User: Which surface of the target does this nanobody cover? The target is an SseB N-terminal domain-containing protein from an unclassified Microbacterium.

Target: MRSRASGTGVIIPPFLYLPVREGAGTGRYAEMRRIPDGRQALIAFTALDRLADGCGLEQPWIVVQTDALGYLKTEQPFDLVLFDPTFADHLTHEGRLL

Starting nanobody: QVQLVETGGGLVQAGGSLRLSCAASGNTSSIQIMGWYRQAPGKQRELVAAIFNSGRTKYADSVQGRFTISRDNAKNAVYLQMNSLTPEDTAVYFCNAVAAPLTRGSVQKRYWGQGTQVTVSS

The two are predicted to dock like this:
């Protein structure tokens, strides 16, 4: 759980919106990004309008329960979760992440 | 399955106004986003406006301040008030709905109306 303010707890919502891309066959894969220190980050959003702000309105997504991220991690390893990130314009194209 | 029907298109003089309506039917409880796209001859379809279930809205830069999207949840309808129209607004306007999957892990689905012509003469 991530806190946003000193002296108060911030509850991560029970579900998250994860941007995805298509893989081989009918598979869907959660979007990941390598951060500068070399760690792999899962990209997640706490609200759909925040996903649209960060990725665009054409971005495919799925809904997952927050407590199920452990299962996702076994299939698509990651080191941390970035909540509600923004991306520079060159990292998106036609309303979705590159 | 969601069905979308647009109404309100037509011919209007530059500087005039039109109001587009889109009625949704079918599995409307799954809709998370409704919006309007447009496509002019020889151009790609582009976003005009979107409204989220939260009530938050987003607009293309080219229409910001002139167009207003709104929703009537009781009627499962979305509206686009278009003011200060110019010939560059001439296009077929499409209603769009983005529905959340009913099952965890499914990708969202998009639905489109048939389109309604808006023609702005100088």
């Amino acid at each position: 759980m991530r806190s946003r303010a000193s002296g108060t707890g911030v509850i991560i919502p029970p579900f998250l919106y994860l941007p995805v891309r298509e893989g081989a066959g009918t598979g869907r894969y959660a979007e990941m990004r390598r951060i500068p220190d070399g760690r792999q980050a899962l990209i997640a959003f706490t609200a759909l309008d925040r996903l649209a702000d960060g990725c665009g309105l054409e971005q495919p997504w799925i809904v997952v329960q927050t407590d199920a991220l452990g299962y996702l991690k076994t299939e698509q390893p990651f080191d941390l979760v970035l909540f509600d990130p923004t991306f520079a314009d060159h990292l998106t194209h036609e309303g979705r992440l590159l | 399955q969601v069905q979308l029907v647009e109404t309100g298109g037509g011919l209007v003089q530059a500087g005039g106004s039109l109001r587009l309506s889109c009625a949704a039917s079918g599995n409307t409880s799954s809709i998370q986003i409704m919006g309007w796209y447009r496509q002019a001859p020889g151009k790609q379809r582009e976003l005009v406006a979107a409204i989220f279930n939260s009530g938050r809205t987003k607009y293309a830069d080219s229409v910001q301040g002139r167009f207003t999207i709104s929703r009537d949840n009781a009627k499962n309808a979305v509206y686009l008030q278009m003011n200060s129209l110019t010939p560059e607004d001439t296009a077929v306007y499409f209603c769009n709905a983005v529905a959340a999957p009913l099952t965890r892990g499914s990708v969202q689905k998009r639905y489109w109306g048939q389109g309604t012509q808006v023609t702005v003469s100088s």

Reply: It covers an acidic helix carrying target Leu48, Asp49, Ala52 and Asp53, a loop with Leu57 and Glu58, and a strand running from Trp61 to Gln65. Broadly, the binder's CDR2 faces the helix and CDR3 follows the strand. Numbering is sequential along each chain. All structures and outcomes here come from computation, not from measured binding.

User: What does K58Y/Q108Y do?

Reply: It is predicted to weaken binding greatly. In CDR2, Tyr58 still touches target Leu57 but loses lysine's salt bridge to Asp53. In CDR3, Tyr108 packs on target Pro60 and Trp61 without glutamine's two hydrogen bonds to the Trp61 backbone. Either loss could matter.

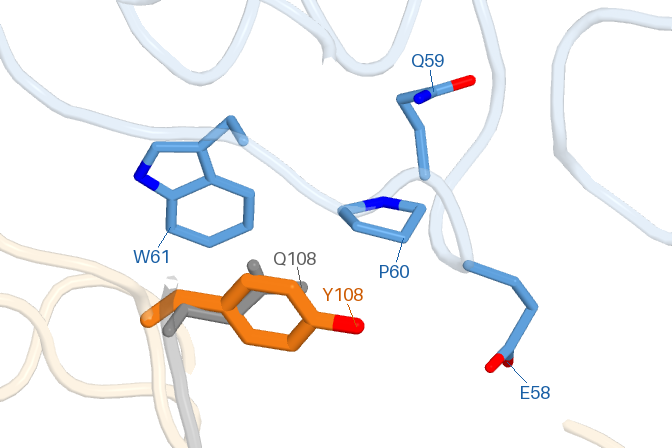
Q108Y beside target Pro60 and Trp61, with the old side chain gray, the new one orange and target residues blue. Throughout, dashed lines are the polar contacts of just the one model drawn; a bond that most other predictions lack is treated as absent in the text.

User: And R110S, in CDR3?

Reply: This variant ranks worse. Binder Arg110 forms a salt bridge with target Glu58 and a hydrogen bond to the Leu57 backbone. Serine, short and uncharged, makes no lasting contact.

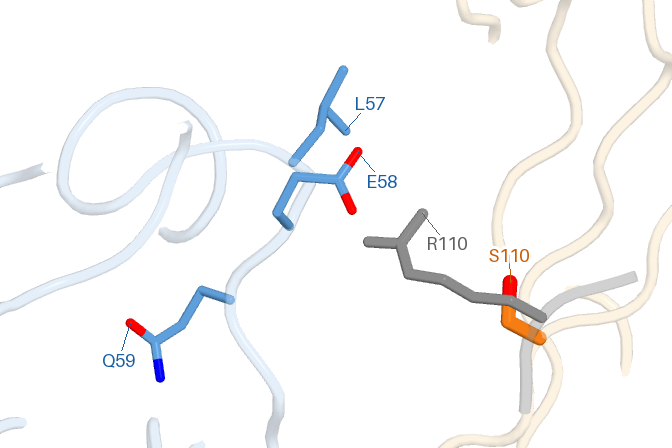
R110S near target Leu57 and Glu58.

User: What about R110F?

Reply: It is a poorer predicted binder. Phenylalanine reaches target Glu58 but supplies neither the salt bridge nor the hydrogen bond, suggesting that bulk cannot replace arginine's polar tip.

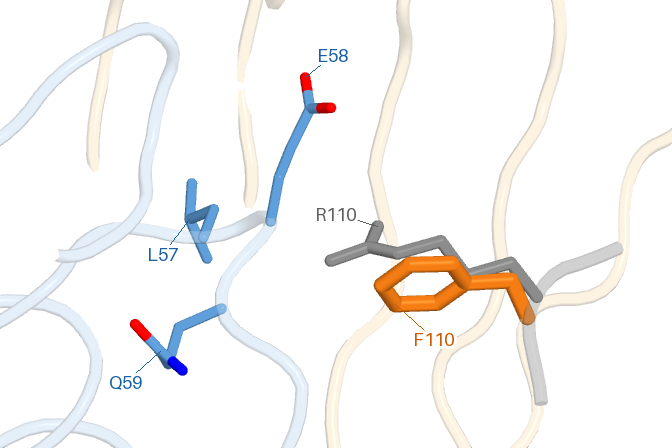
R110F beside target Leu57 and Glu58.

User: How does R56Q/Q108L fare?

Reply: It is predicted to be very harmful. The replacements remove binder Arg56, which pairs with target Asp49 and Asp53, and the polar side chain that bonds to target Trp61. The variant cannot be placed reliably, so its contacts offer no explanation.

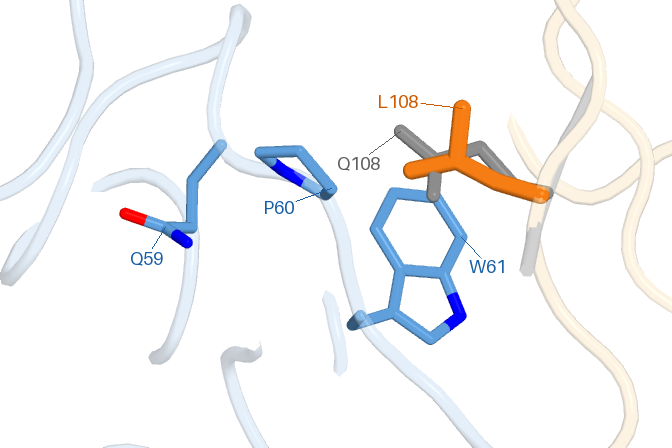
Q108L with target Gln59, Pro60 and Trp61.

User: And K58V/V107Q?

Reply: The pair is predicted to be deleterious. Binder Val58 keeps target Leu57 but has no charge for Asp53. In CDR3, Gln107 keeps valine's contact with target Ile62 but loses Arg28. Their effects cannot be separated.

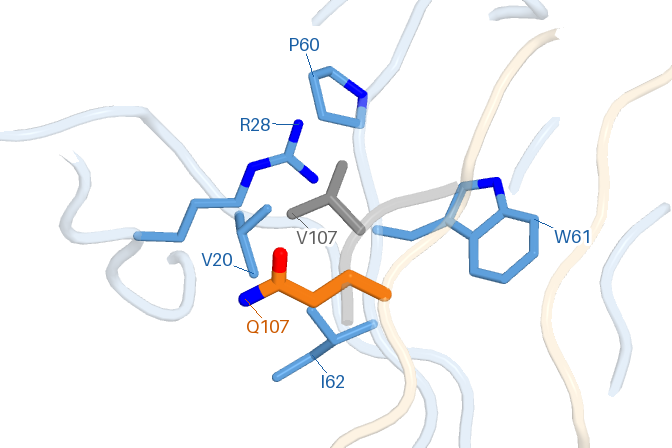
V107Q near target Arg28 and Ile62.

User: What happens with Q108S?

Reply: It is predicted to strengthen binding and becomes the reference. Serine gives up target Pro60 but keeps the Trp61 packing and both hydrogen bonds, one from its backbone and one from its side chain. Binder Gln32 now touches Trp61 too, perhaps because the smaller residue allows a closer fit.

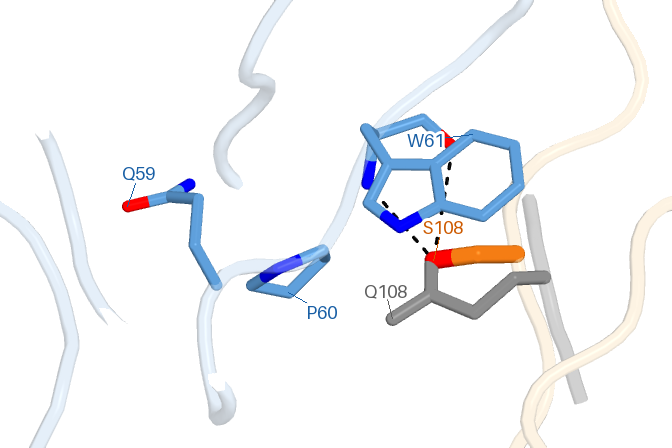
Q108S beside target Pro60 and Trp61.

User: What about F52S, in CDR2?

Reply: That ranks far worse. Binder Phe52 covers target Leu48, Asp49, Ala52 and Leu57, whereas serine only hydrogen-bonds to Asp49. Binder Arg56 also loses its Asp49 salt bridge. New hydrogen bonds from binder Ser54 and Lys58 apparently cannot make up for the lost hydrophobic cover.

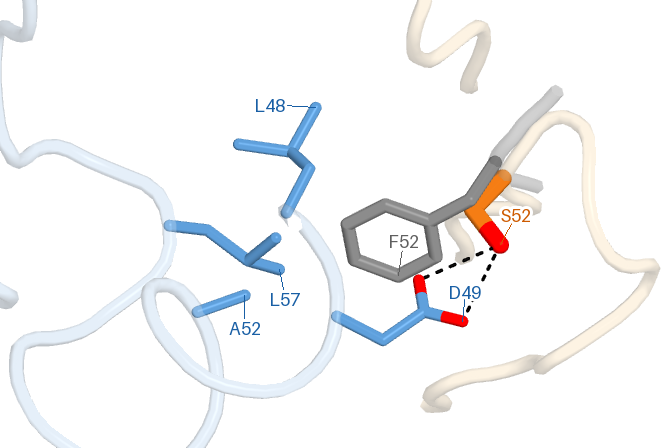
F52S among target Leu48, Asp49, Ala52 and Leu57.

User: And A100V/S108V?

Reply: It is a much poorer predicted binder. In the reference, both CDR3 residues lie against target Trp61. Branched valines might crowd it, and Val108 lacks serine's hydroxyl, but with no dependable model of the complex this is conjecture.

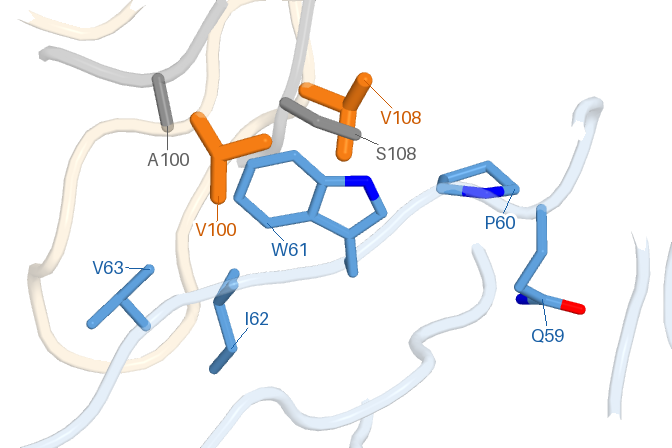
A100V/S108V laid onto the earlier design's pose, near target Trp61.

User: What does S108M do?

Reply: It is predicted to be neutral, so Ser108 stays. Methionine keeps the backbone pairing and packing with target Trp61 and adds Pro60, while binder Arg104 touches target Gln65. The extra packing may offset the lost side-chain hydrogen bond.

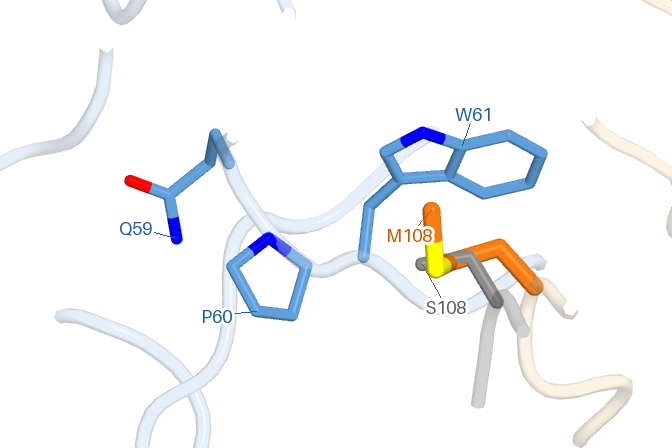
S108M beside target Pro60 and Trp61.

User: And I33L, in CDR1?

Reply: It ranks about the same and is not kept. The side chain moves from target Leu48 to Leu57, and binder Gln32 also leaves Leu48. One hydrophobic contact seems to substitute for another.

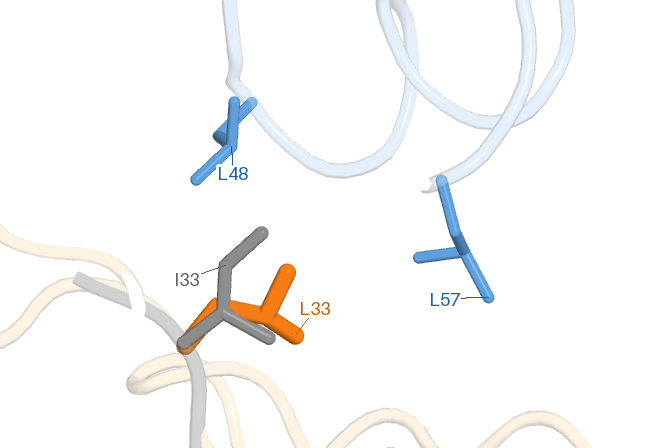
I33L with target Leu48 and Leu57.

User: How about F52L/R56T?

Reply: This variant is predicted to be beneficial and is the new reference. Binder Leu52 retains target Leu48 and Asp49 but releases Ala52 and Leu57. Thr56 trades arginine's salt bridges for a hydrogen bond to target Asp49, and binder Ser54 adds another. Short hydroxyl side chains beside a hydrophobic residue may suit this helix, though neither replacement can be credited alone.

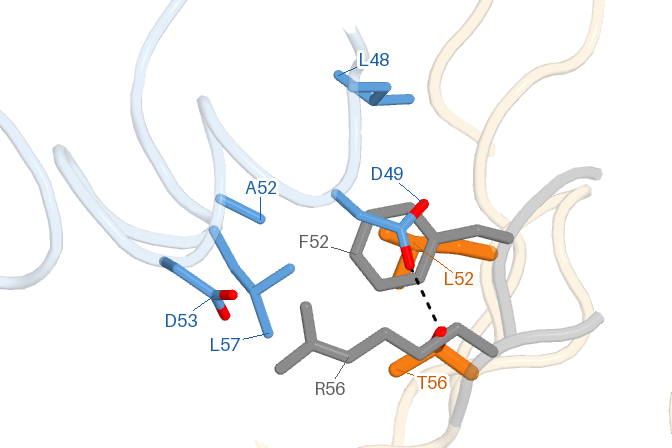
F52L/R56T facing target Leu48, Asp49 and Asp53.

User: What happens with S108D?

Reply: It is predicted to weaken binding. Aspartate gains a salt bridge to target Arg28 but loses the backbone pairing with Trp61. Although binder Ser106 pairs with target Val63, binder Gln32 leaves target Trp61 and binder Leu52 leaves target Leu48. These losses seem to outweigh the gains.

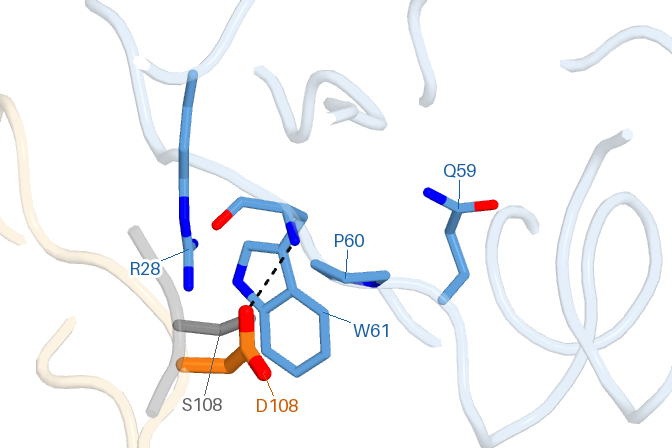
S108D near target Arg28 and Trp61.

User: And S108G?

Reply: Glycine is predicted to be strongly deleterious. It keeps only the backbone pairing with target Trp61, and the same contacts from binder Gln32 and Leu52 disappear. Without a side chain, this position probably holds CDR3 less firmly.

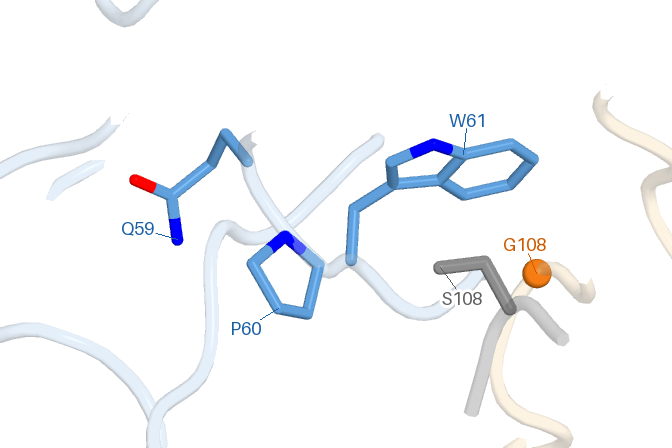
S108G beside target Pro60 and Trp61.

User: What about T56K/R110Y?

Reply: The pair ranks much worse. Binder Lys56 swaps the hydrogen bond to target Asp49 for a salt bridge to Asp53. Tyr110 still bonds to the target Leu57 backbone but loses the Glu58 salt bridge. Despite new packing elsewhere, binder Tyr37 also releases Glu58 and binder Leu52 leaves target Leu48. This fits a need for Arg110 without isolating it.

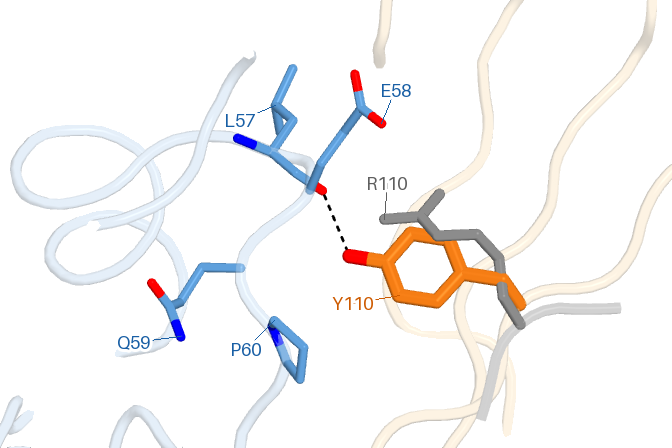
R110Y beside target Leu57 and Glu58.

User: How does A50G/S108T fare?

Reply: It is predicted to be very harmful. Binder position 50, in CDR2, only grazes target Leu57 before and after, and Thr108 keeps all of serine's contacts with target Trp61. The contacts do not explain the drop.

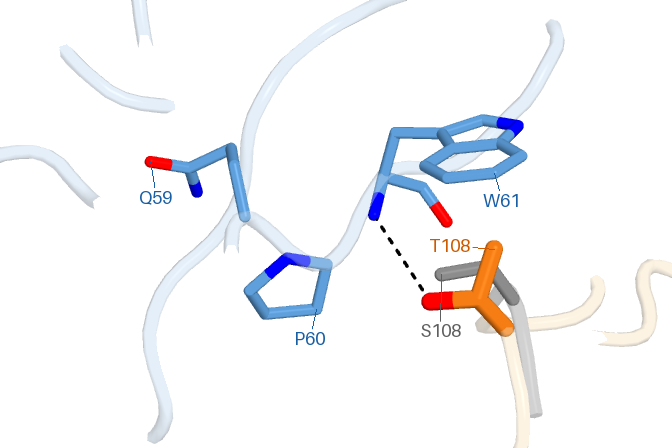
S108T beside target Pro60 and Trp61.

User: And K58Y/G105I?

Reply: It is a better predicted binder, and both replacements are kept. Binder Tyr58 exchanges the salt bridge for hydrogen bonds to target Asp53 and the Asp49 backbone, while packing on Ala52 and Leu57. In CDR3, Ile105 reaches target Tyr71, whereas glycine only brushes Ile62 and Val63. Binder Gln32 gains target Tyr17, though binder Val107 leaves target Arg28.

Either replacement may drive the gain. It also casts suspicion on Tyr108 in K58Y/Q108Y, although the surrounding residues differ.

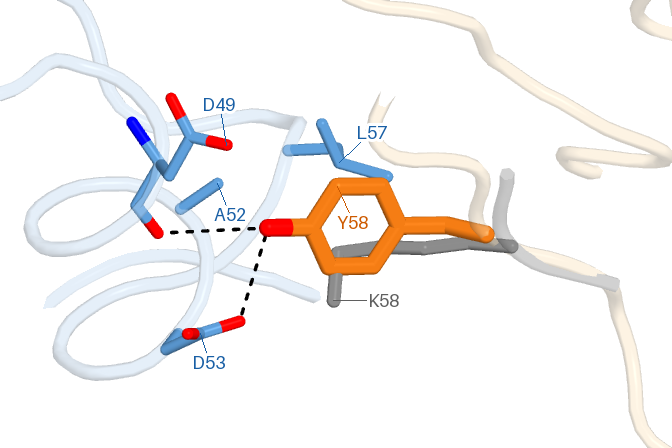
K58Y among target Asp49, Ala52, Asp53 and Leu57.

User: Which design is best overall?

Reply: This last one, carrying F52L/R56T/K58Y/G105I/Q108S. It ranks far better than the start, and its interface is predicted with confidence.

Final nanobody: QVQLVETGGGLVQAGGSLRLSCAASGNTSSIQIMGWYRQAPGKQRELVAAILNSGTTYYADSVQGRFTISRDNAKNAVYLQMNSLTPEDTAVYFCNAVAAPLTRISVSKRYWGQGTQVTVSS

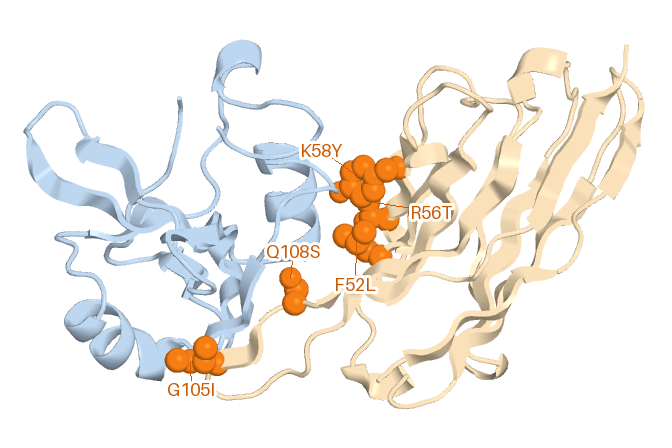
The final complex, with the target pale blue, the binder pale orange and side chains that differ from the start as orange spheres.

User: What does this target want from a binder?

Reply: Along the target strand, the predictions favor backbone pairing: binder Ser108 with Trp61, Ser106 with Val63 and Arg104 with Gln65. Serine suits position 108, with methionine comparable in the design where it appears. Binder Gln32, Val98 and Ala100 pack around target Trp61, while Ile105 adds hydrophobic contact with target Tyr71.

At the target loop, they favor a long, positively charged Arg110 on the binder, joining framework Tyr37 at target Glu58. At the helix, they favor a hydrophobic binder residue 52 against target Leu48, hydroxyls from binder Ser54 and Thr56 for target Asp49, and binder Tyr58 for both packing and hydrogen bonds. Support for Leu52, Thr56, Tyr58 and Ile105 comes only from paired replacements.

They disfavor serine at binder position 52, losing Arg110, and glycine or aspartate at 108. Tyrosine, leucine, valine and threonine at 108 also fare badly, but only in pairs. Finally, this acidic surface does not automatically reward more salt bridges, since the best predicted design gives up those from binder positions 56 and 58.